User: What is the target, and where does the binder meet it?

Model: It is a DUF59 domain-containing protein from Chloroflexota, possibly just one domain of it. The site spans a proline-rich loop, the helix that follows and a neighbouring strand.

User: Here is the target sequence: MSEQTNTSSPKPNRPEWEARKTHPKLAEQAEKALRTVVDPELGMDVVTLGLIRNLQIFDESANLVMILTTPFCPYGPAILEAARRKVEEALQKPTTIELGEEIWERDMMEEGAAEMLGLW

And the starting minibinder, 94 residues long: NRRRRRRRRRLYRLLLYFAYFMYYFRRYMRRNGGSPEEFNEFVDKMLEGLKELTDDEEDHAVLEEFARLFKSDPEEASRVAKRLYKEYLRERRQ

A model of the two together, with the target as the first chain:
Amino acid sequence: MSEQTNTSSPKPNRPEWEARKTHPKLAEQAEKALRTVVDPELGMDVVTLGLIRNLQIFDESANLVMILTTPFCPYGPAILEAARRKVEEALQKPTTIELGEEIWERDMMEEGAAEMLGLW
Amino acid sequence: NRRRRRRRRRLYRLLLYFAYFMYYFRRYMRRNGGSPEEFNEFVDKMLEGLKELTDDEEDHAVLEEFARLFKSDPEEASRVAKRLYKEYLRERRQ
């Protein structure tokens, strides 16, 4: 819980994607597609886990910023490629992906998700 | 032609993933301590994961060569990773 302001409700540590401001309908489509990408170790999708840190949509392309629950994940390339492909298909735009520098924390998960996994 | 360009772009992306994970894993090891054996094991696991993303034997051969580079000359591997990353970002913004 690094920062809160009077203009926002208490929230999990979930950044607002740039695409939600610039292209809200496309951002919604990308989110739906990304929810089909599951982290095989935790059995939850990458959006619920809070792994999608940003989505940027440009005229002819898109960029996805994503993290993983652990740097030791050998499934990491498969998860990144699946996420990239899902966004590319949903938006019909060439999509690149960037691995974020944040360390995953459970307060990045959607409300109630940590309790479902037994993570306190 | 178009098929060859598409194959090069897929391979380029897989190499970029390889470089990303090697870069982050090396950062982790510097901060937390780690052995060359642990690094080499992770390189091999990552190589196998990347090979599952393509069934092209030429892609596999290149990925194996990069795995050898990451193990034998991590400093050169870091330079290659940085160069690939810059090119990837440059293409994204075009």
């Amino acid at each position: 819980m690094s920062e809160q302001t009077n203009t926002s409700s208490p929230k999990p540590n979930r950044p607002e994607w740039e695409a939600r401001k610039t292209h809200p309908k496309l951002a919604e489509q990308a989110e739906k597609a990304l929810r089909t990408v599951v982290d095989p170790e935790l059995g939850m999708d990458v959006v619920t886990l809070g792994l999608i840190r940003n989505l940027q949509i440009f005229d002819e392309s898109a960029n996805l910023v994503m993290i993983l629950t652990t740097p030791f994940c050998p499934y990491g390339p498969a998860i990144l490629e699946a996420a990239r492909r899902k966004v590319e298909e949903a938006l019909q735009k060439p999509t690149t992906i960037e691995l974020g520098e944040e360390i995953w924390e459970r307060d990045m998960m959607e409300e109630g998700a940590a309790e479902m996994l037994g993570l306190w | 032609n178009r098929r060859r360009r598409r194959r090069r772009r897929r391979l380029y992306r897989l190499l970029l993933y390889f470089a990303y994970f090697m870069y982050y894993f090396r950062r982790y090891m510097r901060r937390n301590g780690g052995s060359p054996e642990e690094f080499n094991e992770f390189v091999d696991k990552m190589l196998e994961g990347l090979k599952e993303l393509t069934d092209d034997e030429e892609d596999h051969a290149v990925l194996e060569e990069f795995a050898r580079l990451f193990k034998s000359d991590p400093e050169e591997a870091s330079r290659v990773a940085k160069r690939l990353y810059k090119e990837y970002l440059r293409e994204r913004r075009q």

How do they fit together?

Model: All structures and binding outcomes here are computed predictions, with no measurements behind them. The binder's first helix supplies most contacts: Arg13 and Tyr17 meet target Glu81, Tyr20 and Tyr24 reach target Leu99, and Phe21 lies against target Leu68, Gly76, Pro77 and Leu80. Its second helix covers target Phe72, Pro77 and Ala78, and Arg92 in the fourth touches target Thr96.

User: What does swapping binder Met29 to Phe do?

Model: The variant scores level with the start, which stays the best design so far. Neither side chain at this first-helix position keeps a steady hold on the target, so the ring apparently has nothing to add.

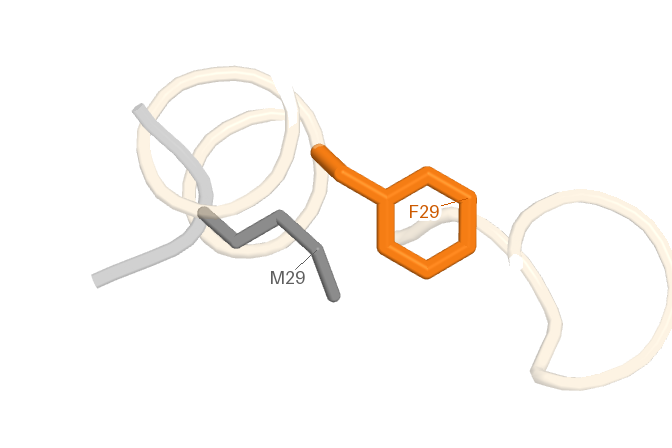
Met29 to Phe, with no target residue near enough to draw; close-ups show old side chains in gray, new ones in orange and target residues in blue. These views use one predicted model apiece and draw its polar contacts as dashes; the discussion ignores those that don't recur across predictions.

User: And Phe25 to Asp with Leu50 to Val?

Model: That pair scores below the start. Phe25 originally rests against target Phe72, and second-helix Leu50 against target Pro77, but the variant cannot be placed reliably. Both swaps shrink a nonpolar side chain and one adds charge, so either could be responsible.

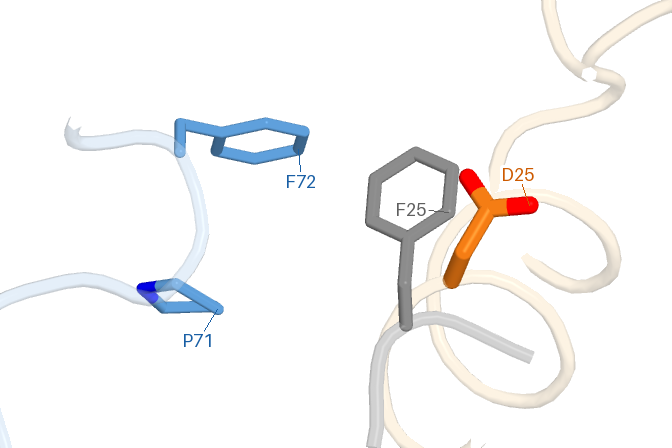
Phe25 to Asp, beside target Pro71 and Phe72.

User: What about Tyr20 to Gln?

Model: It scores above the start and becomes the best design so far. Tyrosine simply leans on target Leu99. Glutamine keeps that contact, reaches target Glu98 and hydrogen-bonds to the Leu99 backbone, while binder Phe21 also gains contact with Leu99. An exposed strand backbone offers polar partners, which probably suits a flexible amide.

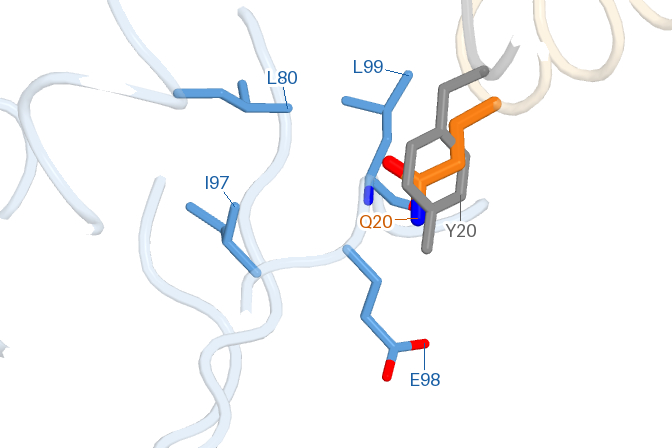
Tyr20 to Gln, with target Leu80, Ile97, Glu98 and Leu99.

User: Suppose Tyr23 and Tyr85 both change to Phe.

Model: The result is about even with the Gln20 design and is not kept. Tyr23 only grazes target Glu101, and fourth-helix Tyr85 only grazes target Thr96; neither phenylalanine finds a lasting partner. A few contacts appear elsewhere, including binder Tyr88 with Thr96, but the two hydroxyls seem dispensable.

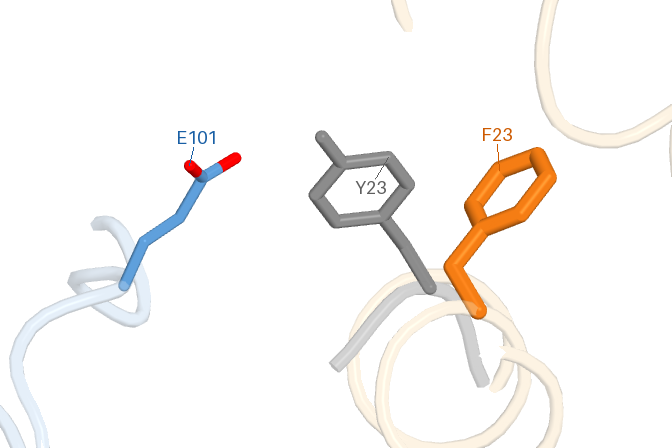
Tyr23 to Phe, near target Glu101.

User: How does Phe25 to Glu fare?

Model: It roughly ties with the best design so far, which stays. Glutamate still lies against target Phe72, perhaps through its methylene groups, so this position tolerates a charge and does not require a ring.

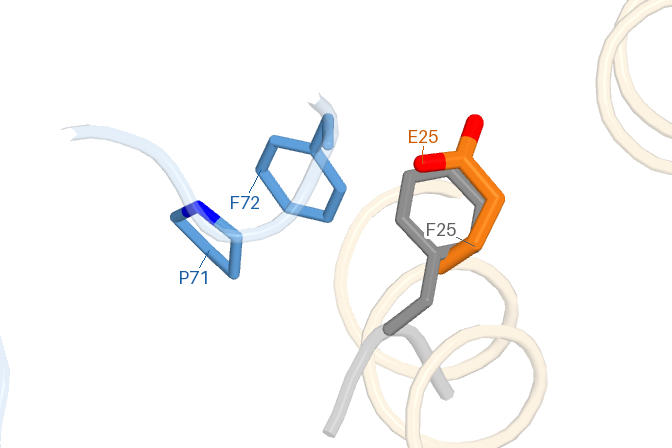
Phe25 to Glu, next to target Pro71 and Phe72.

User: And Gly49 to Tyr, in the second helix?

Model: This variant scores far below the best design so far. Glycine just brushes target Pro74, and with tyrosine no dependable binding arrangement emerges. Having no side chain may be what lets the helix sit close to the target loop.

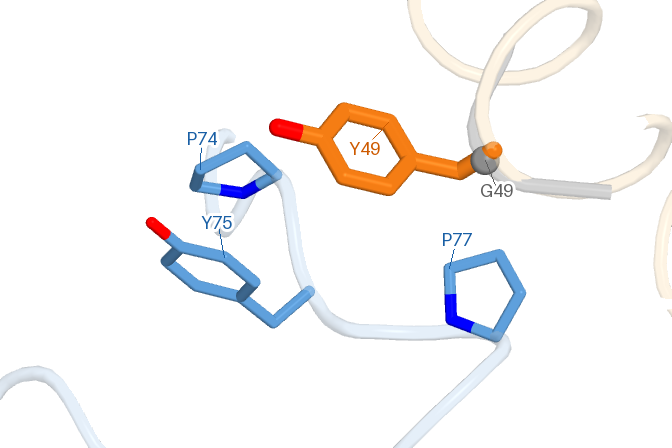
Gly49 to Tyr, with target Pro74, Tyr75 and Pro77.

User: What happens with Phe42 to Leu plus Tyr85 to Val?

Model: There is no real change, and the pair is set aside. Second-helix Phe42 touches target Pro71 and Phe72, whereas leucine touches only Phe72, and Val85 loses the faint contact with target Thr96. Neighbours may compensate: binder Phe25 picks up Pro71, while Tyr88 meets Thr96 and hydrogen-bonds to the backbone of target Ile97.

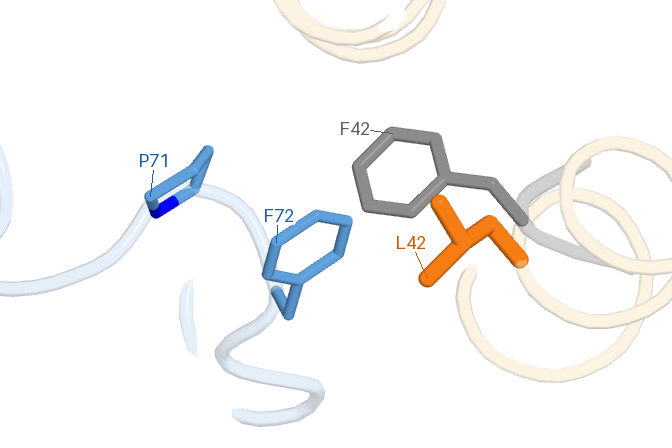
Phe42 to Leu, beside target Pro71 and Phe72.

User: How about Leu50 to Phe with Arg92 to Leu?

Model: Together they score below the best design so far. Phe50 still meets target Pro77, and position 92 goes from skimming target Ser61, Pro94, Thr95 and Thr96 to skimming Thr96 alone. Binder Phe25 and Tyr88 even gain contacts. A ring might fit the proline less comfortably, but the contacts do not settle the cause.

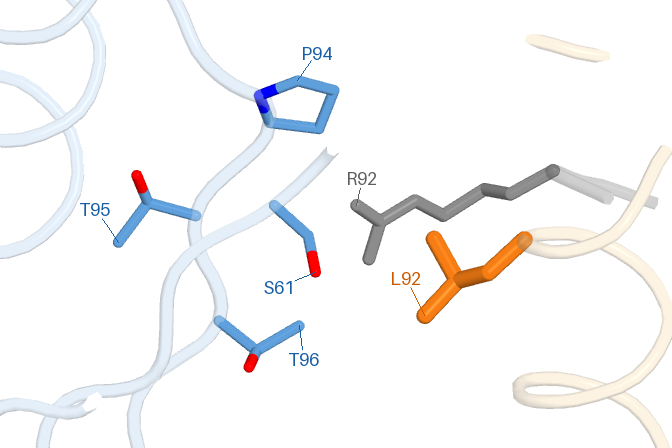
Arg92 to Leu, with target Ser61, Pro94, Thr95 and Thr96.

User: What does Leu53 to Phe do?

Model: It scores far below the best design so far. This second-helix leucine nestles against target Pro77, Ala78 and Glu81, and the variant's placement becomes uncertain. The spot probably demands a particular shape that a flat ring cannot supply.

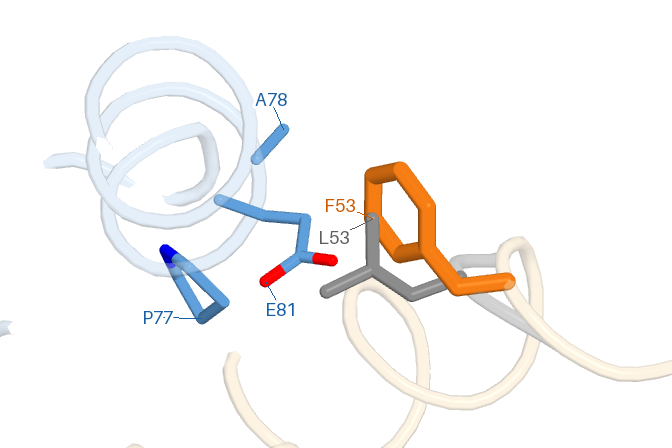
Leu53 to Phe, with the variant laid onto the earlier design's pose near target Pro77, Ala78 and Glu81.

User: And Leu53 to Tyr?

Model: Tyrosine also lands far below, again without a trustworthy pose. Its hydroxyl could in principle bond to target Glu81, but it does not make up for replacing leucine, which supports the idea of a close steric fit.

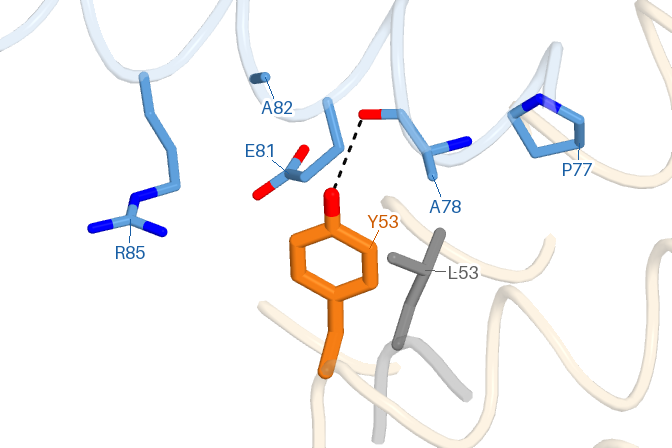
Leu53 to Tyr, with target Pro77, Ala78, Glu81, Ala82 and Arg85.

User: What about Phe25 to Trp?

Model: The variant scores on a par with the Gln20 design, which remains in place. Tryptophan meets target Phe72 just as phenylalanine does, and binder Tyr88 gains contact with target Thr96. Extra aromatic surface brings no evident benefit.

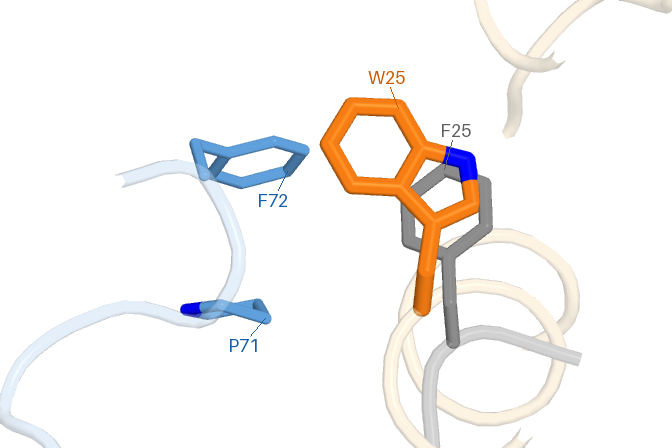
Phe25 to Trp, beside target Pro71 and Phe72.

User: How does Tyr17 to Gln turn out?

Model: Far below the best design so far. Tyr17 covers target Leu80, Glu81 and Ile97 and hydrogen-bonds to Glu81; with glutamine, the complex is no longer predicted with confidence. An amide can form hydrogen bonds too, but probably lacks the reach and broad face to span the target's helix and strand.

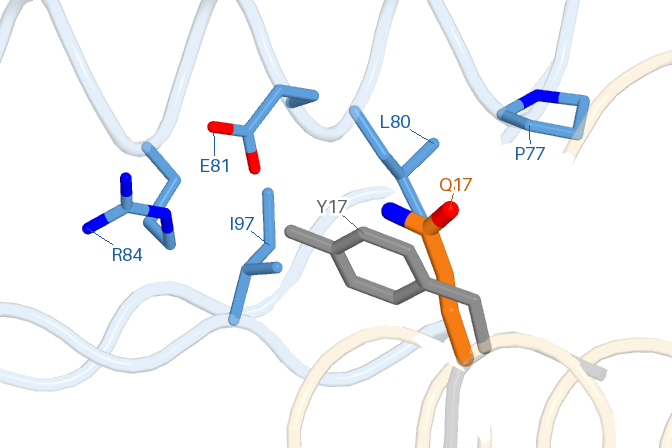
Tyr17 to Gln, among target Pro77, Leu80, Glu81, Arg84 and Ile97.

User: And Phe25 to Ile together with Tyr85 to Arg?

Model: This pair scores above the Gln20 design, and both swaps carry forward. Position 25 shifts from target Phe72 to Pro71. Arg85 trades a glancing contact with target Thr96 for a salt bridge to target Glu98, and binder Tyr88 settles against Thr96. Charge pairing with the acidic strand plausibly helps, though neither swap is tested alone.

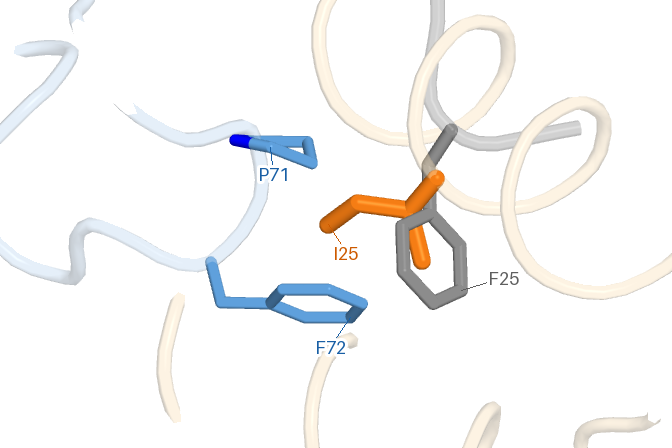
Phe25 to Ile, with target Pro71 and Phe72.

User: What comes of Phe21 to Ala?

Model: The variant scores far below the new best design so far. Phe21 fills a nonpolar patch formed by target Leu68, Gly76, Pro77, Leu80 and Leu99, and the alanine version has no convincing pose. A lone methyl group presumably leaves the middle of the interface hollow.

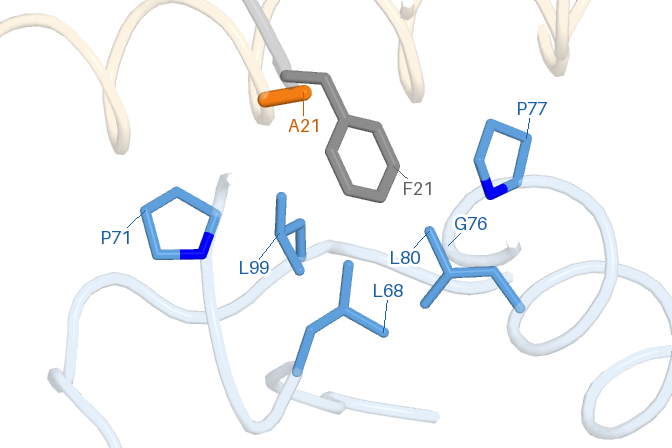
Phe21 to Ala, facing target Leu68, Pro71, Gly76, Pro77, Leu80 and Leu99.

User: And Gln20 to Glu?

Model: Glutamate scores below glutamine, so Gln20 stays. The contact with target Leu99 survives, but the backbone hydrogen bond disappears. The likely reason is that glutamate, like the original tyrosine, lacks the amide that makes this bond; its charge may also be unwelcome near target Glu98.

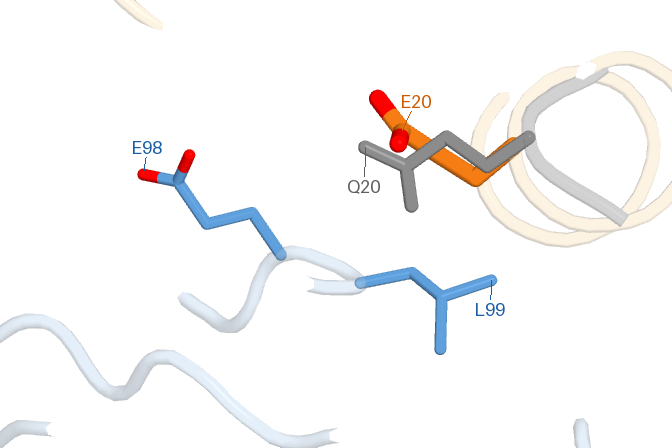
Gln20 to Glu, beside target Glu98 and Leu99.

User: What about Phe21 to Ile with Tyr24 to Asn?

Model: The combination scores above the best design so far and takes its place. Ile21 retains target Leu68, Pro77, Leu80 and Leu99, so the patch accepts a substantial aliphatic side chain. Tyr24, by now resting on target Pro71, gives way to an asparagine that hydrogen-bonds to the backbone of target Gly100. Binder Arg27 gains a salt bridge to target Glu101, while Tyr17 loses touch with target Ile97. The new polar links may explain the gain, but the credit cannot be divided between the swaps.

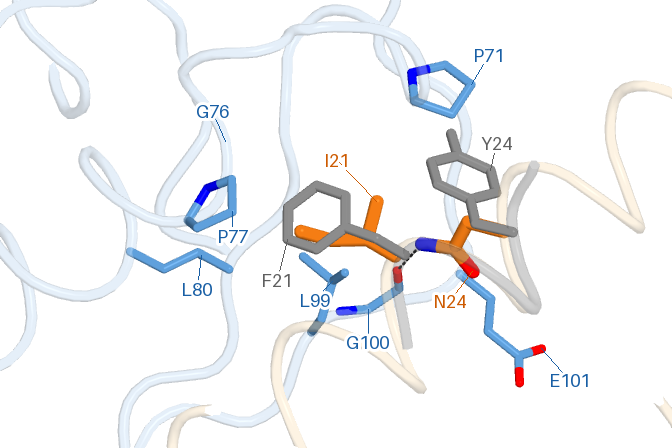
Phe21 to Ile and Tyr24 to Asn, with target Pro71, Gly76, Pro77, Leu80, Leu99, Gly100 and Glu101.

User: What does Arg92 to Leu do alone?

Model: It scores above that design and is kept. Arg92 here touches target Phe58, Asn63 and Thr96, with a backbone hydrogen bond to target Ser61, whereas leucine merely grazes Thr96. The contacts therefore do not explain the gain. It does cast suspicion on Phe50 in the earlier pairing, although the surrounding design has since changed.

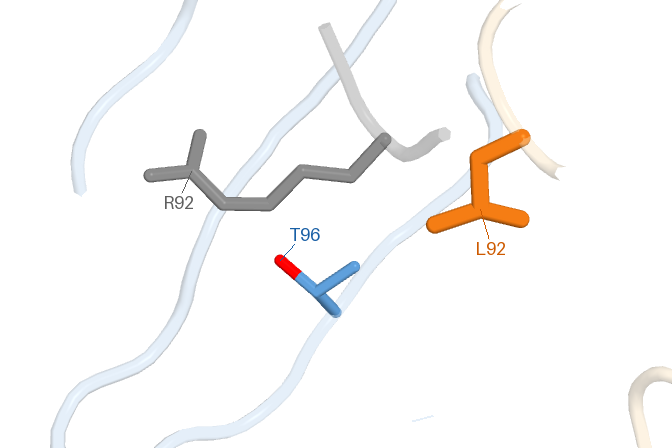
Arg92 to Leu near target Thr96, with the old binder laid onto the new pose.

User: And Arg13 to Asn plus Ile21 to Asp?

Model: That variant scores far below the best design so far and has no reliable placement. Arg13 forms a salt bridge with target Glu81, despite lying against the like-charged target Arg84, and Ile21 occupies the nonpolar patch. Losing the bridge could hurt, as could burying a carboxylate among leucines.

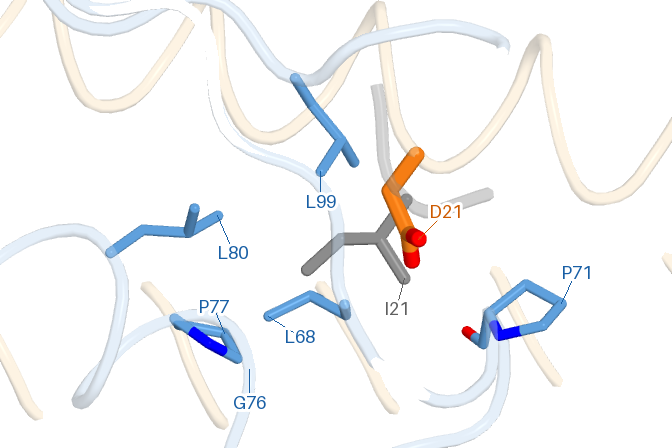
Ile21 to Asp, facing target Leu68, Pro71, Gly76, Pro77, Leu80 and Leu99.

User: How about Leu53 to Ile with Leu92 to His?

Model: These swaps score far below the best design so far. Ile53 still touches target Pro77 and Ala78, and His92 sits more firmly on target Thr96. Binder Ile21 adds target Pro71, and Arg85 regains its bridge to target Glu98. Nothing in these contacts accounts for the drop. Isoleucine's branching near the backbone might disturb a shape-sensitive spot, but histidine could also be responsible.

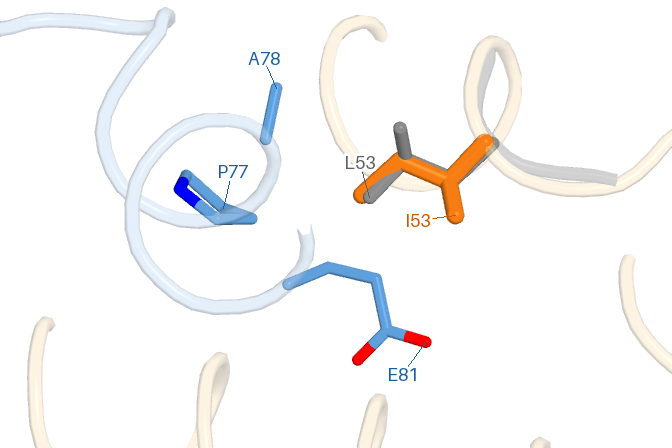
Leu53 to Ile, beside target Pro77, Ala78 and Glu81.

User: Which design is best overall?

Model: The one combining Tyr20 to Gln, Phe21 to Ile, Tyr24 to Asn, Phe25 to Ile, Tyr85 to Arg and Arg92 to Leu. It scores far above the start, with a confidently predicted interface.

Its sequence is: NRRRRRRRRRLYRLLLYFAQIMYNIRRYMRRNGGSPEEFNEFVDKMLEGLKELTDDEEDHAVLEEFARLFKSDPEEASRVAKRLRKEYLRELRQ

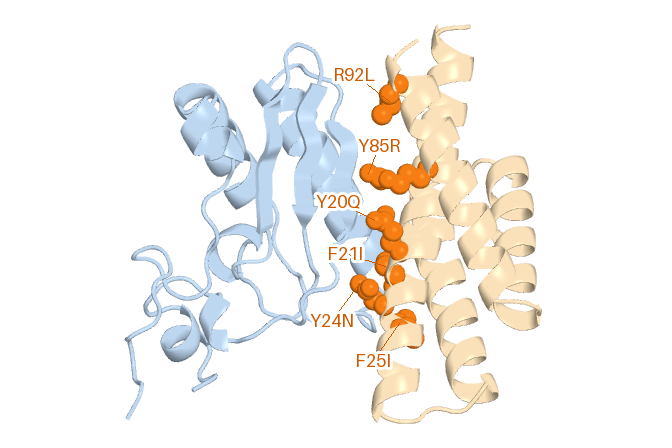
The whole final complex, with the target pale blue, the binder pale orange and side chains that differ from the start as orange spheres.

User: So what does this target want from a binder?

Model: The predictions favor a nonpolar core with polar links around it. Binder position 21 needs a sizeable hydrophobe, such as Ile or Phe, against target Leu68, Pro77, Leu80 and Leu99. Tyr17 spans target Leu80 and Ile97 and joins Arg13 in engaging target Glu81. Leucines at 50 and 53 cover target Pro77, with Gly49 leaving room nearby.

Along the target's strand and the loop beyond, the favored design has binder Gln20 and Asn24 bonding to the backbone of Leu99 and Gly100, and Arg27 pairing with Glu101. Binder position 25 is permissive, and Leu is preferred to Arg at 92 in this setting. Arg85 can reach target Glu98, though that bridge comes and goes and is absent from the final model.

The predictions argue against a tiny or charged residue at binder position 21, Gln at 17, Glu at 20, bulk at 49 and aromatic rings at 53.